# A nanobody against a Chroococcales nucleotidyltransferase

Let us begin with a glutamine. It sat on a helix of our target, a nucleotidyltransferase from Chroococcales, flanked by aromatic side chains, and the starting nanobody reached it with backbone hydrogen bonds from CDR3.

The target: MSTALDLSQEQWSSYKGAKLPAIQSDHERWQRGWQVAYFLAHLLREQFGATQVAVFGSLSNREDFDIYSDLDLIVWGIHPTRFYQAVAAVTAVSNEFEVDLVDGDTPPLHLSKSLSGALAI

The starting nanobody: QVQLVESGGGLVQAGGSLRLSCAASRSTSNFIIMGWYRQAPGKQRELVADIVLETLMVYADSVKGRFTIARDNAKNTAYLQMNSLKPEDTAVYYCNAFEKGLLSGALWGQGTQVTVSS

Predicted structure:
């Protein structure tokens, strides 16, 4: 069954090459970041077998989000031999956002507080 | 194509209340964000409130404590409860939404007029 989120290869290529309008406000950028995050979660599930994905950091708290903020995602269930490929895939999707992908199966200890506010997507 | 239709606007005395509705032509469970913006004559469109998923709300400072955003996915509708209205709240109110899994940006409604008389 197709999901509501299916994109054709042509739509993928068109989006990656399109010039987005200049960022008009931090809030509008935050909204676009959420849309990209959900797209990445779908990609991680469908292409890499992710069992759970969550956002953390400034995306999950609007007051911390600014024009320079990255998208911070944590993911579980990706086979260790494929994690680098998953990182490459998610970082290639958007020209607007840098993406930080954390392996939830082996999380860095220094992020434990940042991850307490993570939102499953 | 998905459409958003606002309703519930009108003329109200200062101190009064209105409830705006934004009905979607598709299930709102597919929306990441639903929100409200407003535009007064001669001014830029500004955020009023957003709700991300069903729990993360963002409000403009000028409406905090007076306005409440909610969504009801069973009715495919978002609501903006506006209490303690002031003349400065007079504007056209627009609903917007962002769909999951699309990278197409926001969908926008046509707007509903709210006029608050002193």
């Amino acid at each position: 069954m197709s999901t509501a989120l299916d994109l054709s290869q042509e739509q993928w290529s068109s989006y990656k090459g399109a010039k987005l309008p200049a960022i008009q406000s931090d809030h509008e950028r935050w909204q676009r970041g959420w849309q990209v995050a959900y797209f990445l979660a779908h990609l991680l599930r469908e292409q890499f077998g992710a069992t759970q994905v969550a956002v953390f950091g400034s995306l999950s708290n609007r007051e911390d989000f600014d024009i320079y903020s990255d998208l911070d995602l944590i993911v579980w269930g990706i086979h260790p031999t494929r994690f680098y490929q998953a990182v490459a895939a998610v970082t290639a999707v958007s020209n607007e956002f840098e993406v930080d992908l954390v392996d939830g199966d082996t999380p860095p200890l220094h992020l434990s507080k940042s991850l307490s506010g993570a939102l499953a997507i | 194509q998905v459409q958003l239709v606002e309703s519930g606007g009108g003329l109200v005395q200062a101190g009064g209340s209105l409830r705006l509705s934004c009905a979607a032509s598709r299930s709102t469970s597919n929306f990441i964000i639903m929100g409200w913006y407003r535009q007064a004559p001669g001014k830029q469109r500004e955020l009023v409130a957003d709700i991300v998923l069903e729990t993360l709300m963002v409000y403009a400072d000028s409406v905090k404590g007076r306005f409440t955003i909610a969504r009801d996915n069973a009715k495919n509708t978002a609501y903006l409860q506006m209490n303690s209205l002031k003349p400065e709240d007079t504007a056209v109110y627009y609903c917007n939404a962002f769909e999951k899994g699309l990278l197409s940006g926001a969908l926008w409604g046509q707007g509903t007029q709210v006029t608050v008389s002193s």

That glutamine was Q35, with numbering sequential along each chain rather than by an antibody scheme. The binder's CDR1 lay over target W34 and Y38, and its CDR2 over H27 and W30. Every structure and outcome here was computed, by predicting the complex and assessing its interface, and none was measured. At each step, one replacement was made in the binder and compared with the current lead.

## 1. D50G

Binder D50, in CDR2, hydrogen-bonded to target H27 and Q31 and rested against H27. With glycine there, computed binding went down sharply. The nanobody docked differently, leaving G50 grazing target F39. Removing the carboxylate probably removed a polar anchor.

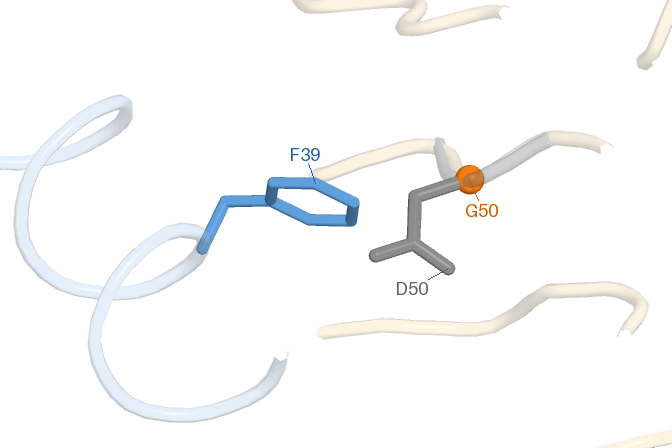
D50G near target F39, with the old binder laid onto the new pose, the old side chain gray, the new one orange and target residues blue. Dashes in these pictures mark polar contacts in a single prediction; only those that persist from model to model count as bonds in the text.

## 2. K100R

In CDR3, K100 leaned on target Y38. Arginine scored about level with it. R100 kept that contact, although binder L102 lost its backbone hydrogen bond to Q35 and L103 left Y15. Either long, positive side chain could apparently lie along the ring.

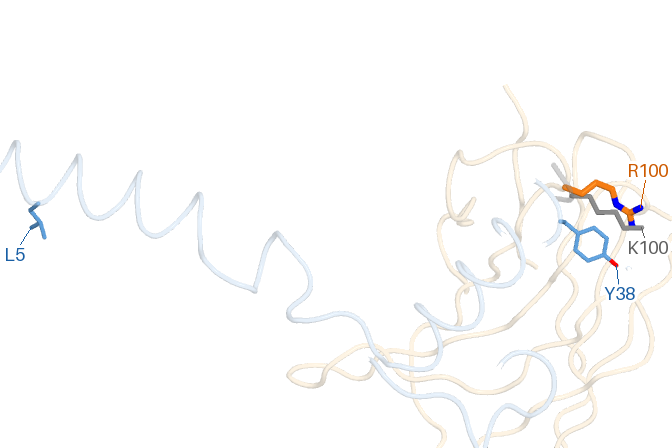
K100R with target L5 and Y38.

## 3. G101P

Next door, G101 only brushed target F39. Proline left computed binding essentially unchanged. P101 reached target H42, but other contacts were traded: binder L53 moved from Y38 to L119, for example, and the backbone bond to Q35 from E99 gave way to one from S104. Gains and losses may have cancelled.

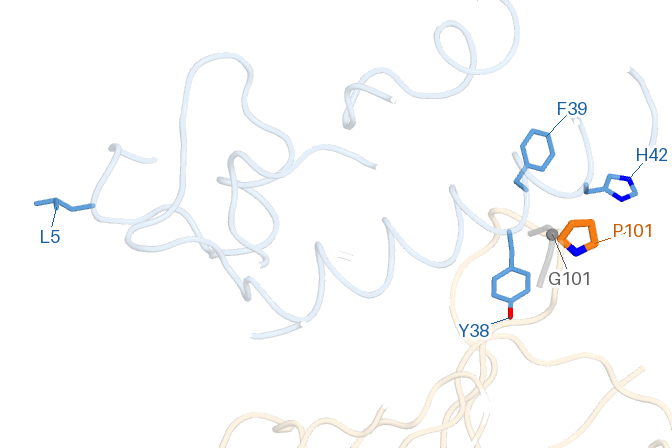
G101P with target L5, Y38, F39 and H42.

## 4. V58L

V58, in CDR2, nestled against target H27, W30 and R62. The leucine variant was predicted to bind more weakly. L58 retained W30 and R62 but lost H27, suggesting that valine's compact shape fitted better.

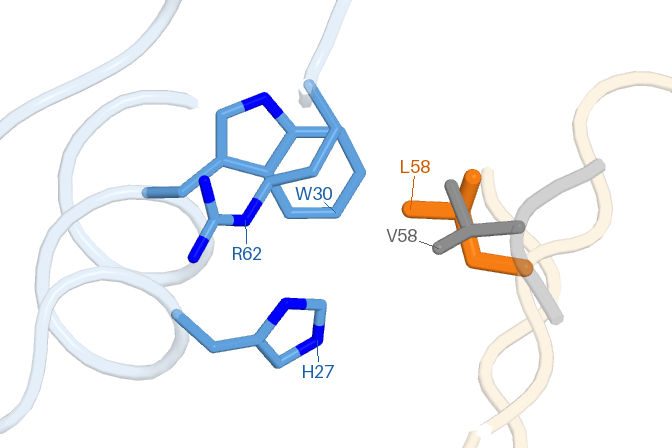
V58L with target H27, W30 and R62.

## 5. I32P

In CDR1, I32 spanned target W34, Q35 and Y38. Proline scored below the current lead. The binder moved, and of those partners P32 kept only Y38. Its short ring probably could not cover the same surface.

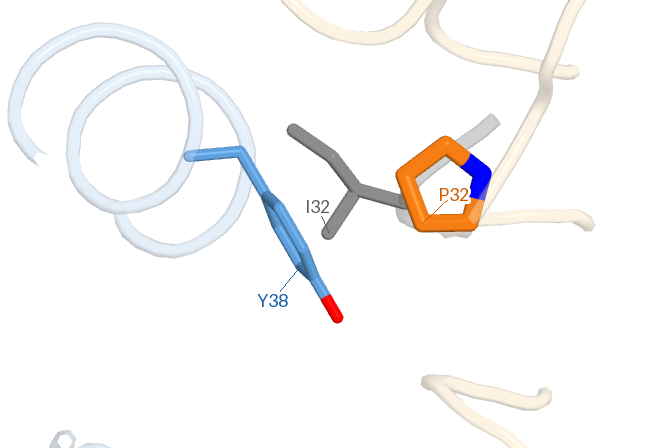
I32P with target Y38, the old binder laid onto the new pose.

## 6. I32H

The same isoleucine, lying across W34, Q35 and Y38, now became histidine. Computed binding went down. H32 lost W34, and binder E99 and G105 lost their backbone bonds to Q35, though S104 gained one. A flat, polar ring seemed a poorer match for this aromatic patch than a branched hydrocarbon.

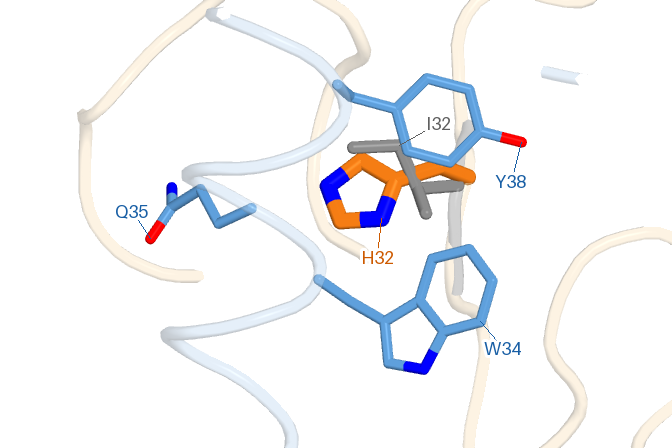
I32H with target W34, Q35 and Y38, the old binder laid onto the new pose.

## 7. D50F

Back at D50, the hydrogen-bonding partner of target H27 and Q31, the replacement was phenylalanine. It scored far below the current lead, and the complex could not be placed reliably enough to read its contacts. Glycine and phenylalanine differ greatly in size, so the likely common problem was the missing polar group.

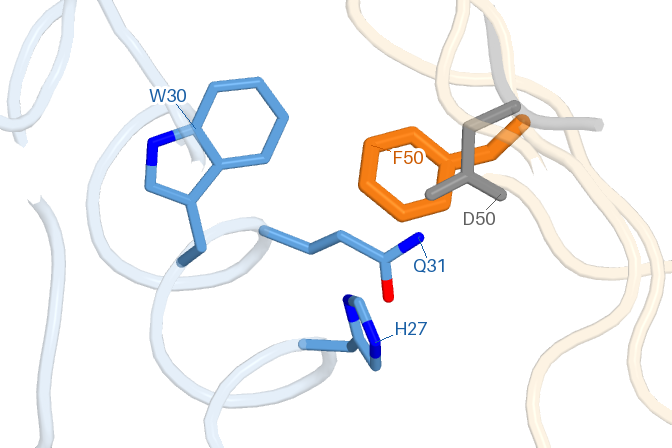
D50F with target H27, W30 and Q31.

## 8. L103I

CDR3 residue L103 touched target Y15, V36 and F39. Isoleucine made no real difference to computed binding. The binder resettled, I103 kept V36 and F39 but not Y15, and binder S104 hydrogen-bonded to Q35. Either isomer seemed able to cover this hydrophobic spot.

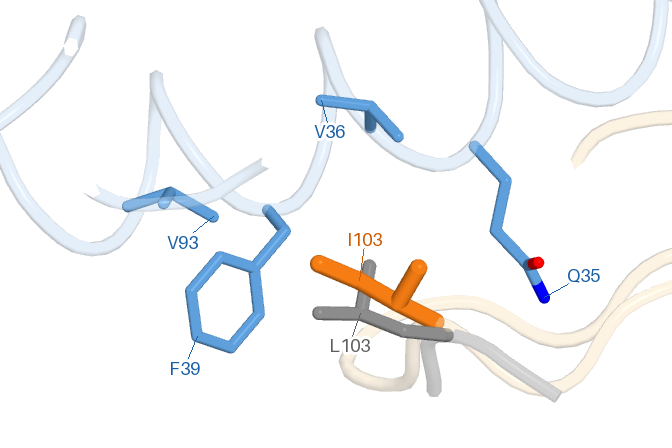
L103I with target Q35, V36, F39 and V93, the old binder laid onto the new pose.

## 9. N96H

At the base of CDR3, N96 made only glancing contact with target Q31. With histidine, computed binding went up, and N96H was carried forward in the current lead. Yet H96 was scarcely in contact either. Instead the binder shifted: L56 gained target W34 and S60, and S104 gained a backbone bond to Q35, while E99 lost its own, I33 left W34 and L103 left Y15. The benefit was perhaps indirect, since the contacts did not clearly explain it.

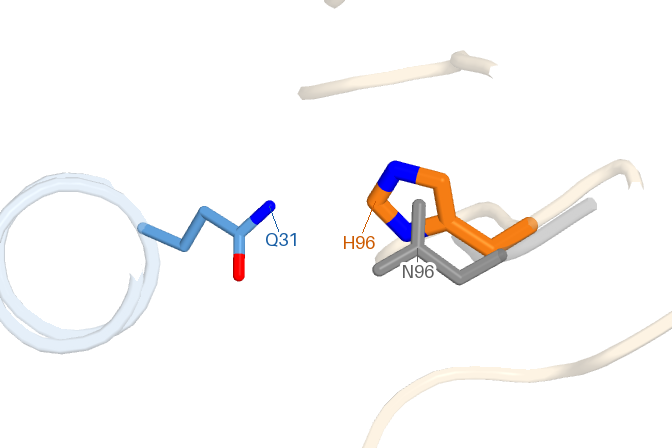
N96H with target Q31.

## 10. S104A

Binder S104 now hydrogen-bonded to target Q35 through its backbone. Alanine scored much the same. The bond survived, as we might expect when the serine hydroxyl had no part in it.

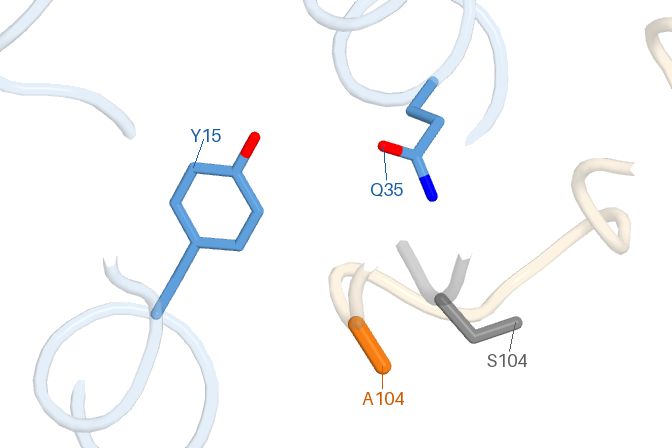
S104A with target Y15 and Q35.

## 11. V58E

We return to V58, still against target H27, W30 and R62, this time with glutamate. Weaker binding was predicted. E58 kept the same neighbors and binder R45 gained a backbone bond to target Q24, but no salt bridge to R62 appeared. A charge beside tryptophan may have been costly, and, like leucine, glutamate lacks valine's compact branching near the backbone.

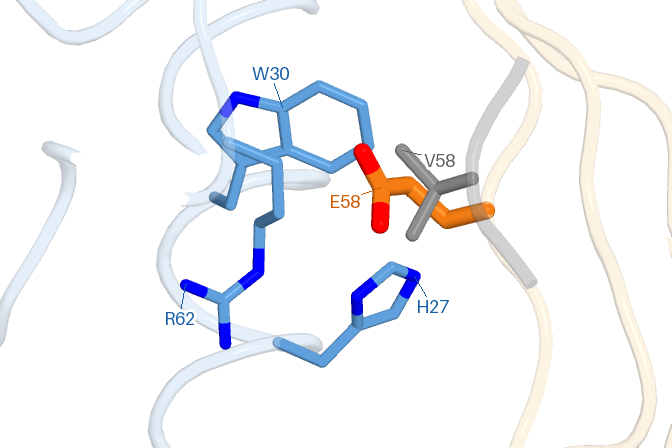
V58E with target H27, W30 and R62.

## 12. V52M

V52, also in CDR2, sat against target W30 and W34. Methionine brought computed binding down. M52 still touched both tryptophans, but the binder moved and L56 lost W30, W34 and S60. The longer side chain probably displaced its neighbor, a loss that restored backbone bonds from E99 and G105 to Q35 did not offset.

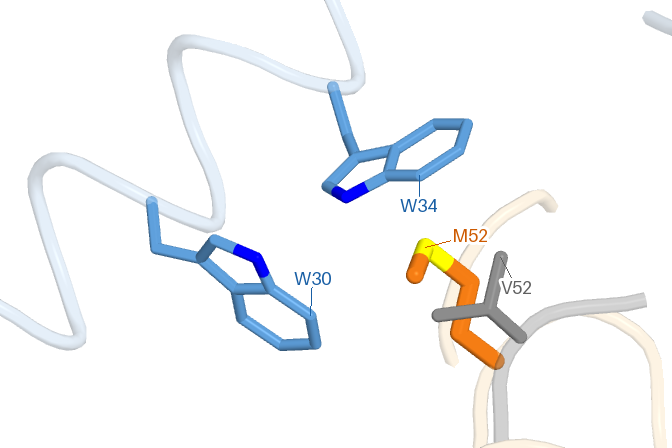
V52M with target W30 and W34.

## 13. F98W

In CDR3, F98 lay over target Q31 and Q35. Tryptophan scored on a par with the current lead. The larger ring also reached target R32, and as the binder adjusted, I33 regained W34 and E99 its bond to Q35, while D50 stopped resting against H27. There was apparently room for extra bulk, but little reward.

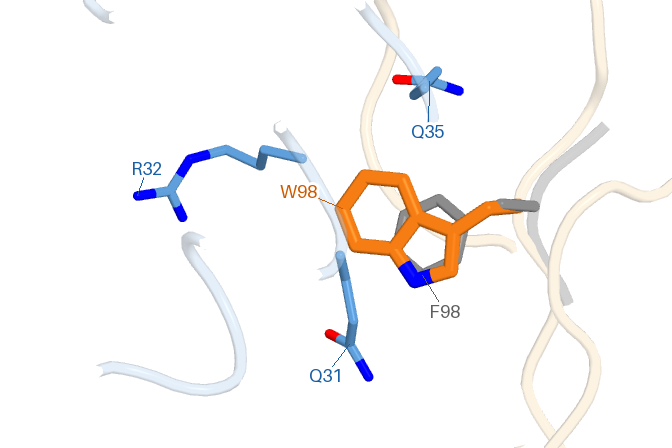
F98W with target Q31, R32 and Q35.

## 14. G101L

G101, now skimming target Y38 and F39, became leucine. This variant was predicted to bind more tightly and became the current lead, with N96H retained. L101 settled against Y38 and H42, and binder E99 recovered its backbone bond to Q35, although D50 no longer rested against H27. Proline had also reached H42 without benefit, so leucine's added cover of Y38, or its freer backbone, may have mattered.

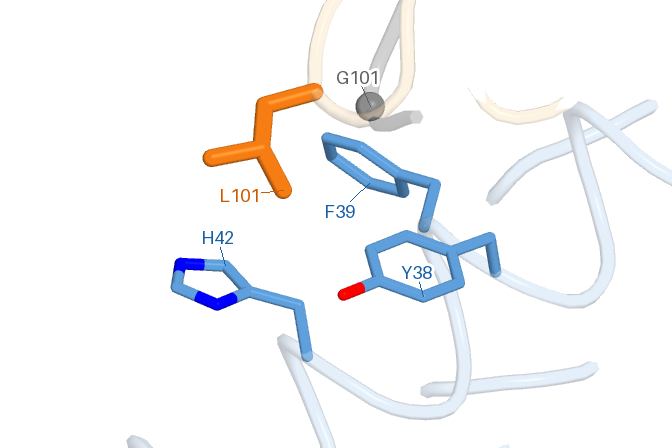
G101L with target Y38, F39 and H42.

## 15. F98Y

F98, still over target Q31 and Q35, was next given a hydroxyl. Computed binding held steady. The binder moved, and Y98 kept both contacts while adding a hydrogen bond to Q31. Such a bond may only repay the cost of displacing water, and all three aromatic residues served about equally here.

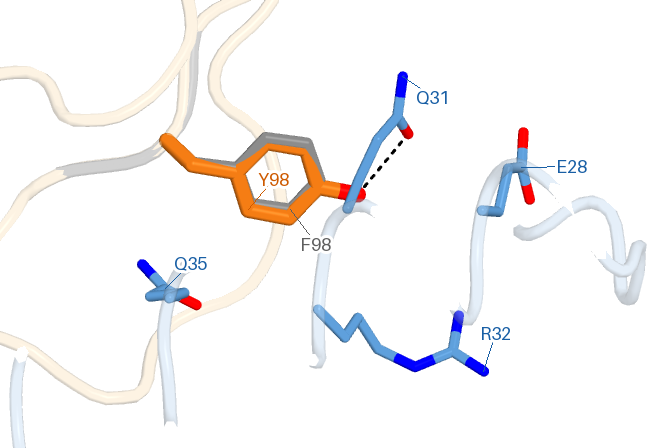
F98Y with target E28, Q31, R32 and Q35, the old binder laid onto the new pose.

## 16. I32L

At I32, across target W34, Q35 and Y38, the replacement was now leucine. It scored above the current lead and was kept alongside N96H and G101L. L32 held the same partners, while binder E99 lost its backbone bond to Q35. Unlike proline and histidine, which were tried on the starting design, leucine preserved the W34 contact. Its edge over isoleucine was not evident from the contacts, but might reflect a closer fit.

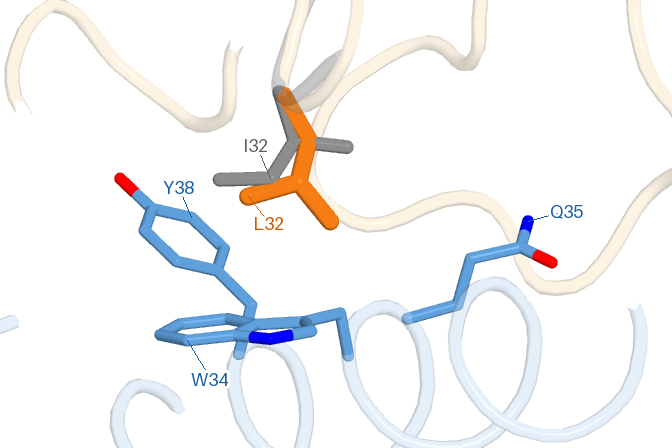
I32L with target W34, Q35 and Y38, the old binder laid onto the new pose.

## 17. S104V

S104, with its backbone bond to target Q35, became valine. Predicted binding stayed about where it was. V104 kept the bond, just as alanine had, which suggested that the main chain did the work here.

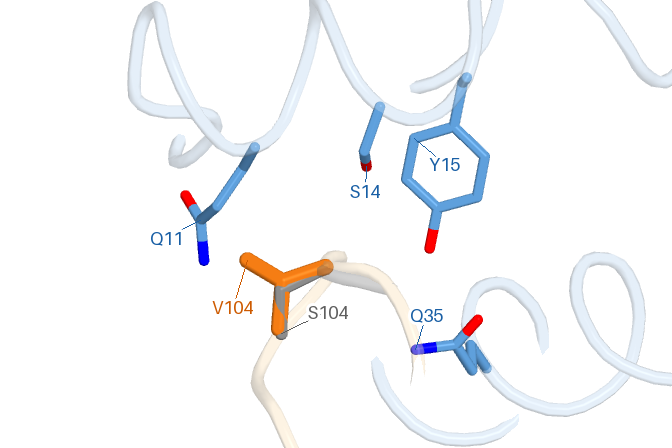
S104V with target Q11, S14, Y15 and Q35.

## What the target wanted

The best design overall carried I32L, N96H and G101L. It scored far above the start, and its interface was predicted with confidence.

Its sequence: QVQLVESGGGLVQAGGSLRLSCAASRSTSNFLIMGWYRQAPGKQRELVADIVLETLMVYADSVKGRFTIARDNAKNTAYLQMNSLKPEDTAVYYCHAFEKLLLSGALWGQGTQVTVSS

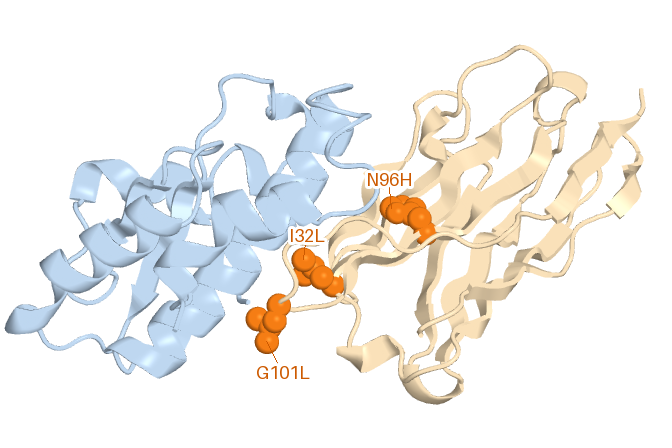
The whole final complex, with the target pale blue, the binder pale orange and side chains that differ from the start as orange spheres.

So what did the predictions favor? First came polar partners for target H27 and Q31. Binder D50 hydrogen-bonded to both, and framework Y37 to Q31. Framework K64 also formed a salt bridge with target E63, though neither framework position was varied.

Second came hydrocarbon side chains of the appropriate size on the aromatic surface: leucine at binder position 32 across W34 and Y38, leucine at 101 against Y38 and H42, and compact valines at 52 and 58 beside W30, with L56 alongside. Histidine was preferred to asparagine at 96, for reasons that remained unclear.

Third, the favored designs kept the CDR3 backbone hydrogen-bonded to target Q35, in the final model through L102 and S104. Side chains nearby had more latitude: any of the aromatics tried at 98, lysine or arginine at 100, leucine or isoleucine at 103, and serine, alanine or valine at 104.

Above all, the predictions argued against giving up D50. They also disfavored proline or histidine at 32, and longer side chains at 52 or 58, whether greasy or, at 58, charged.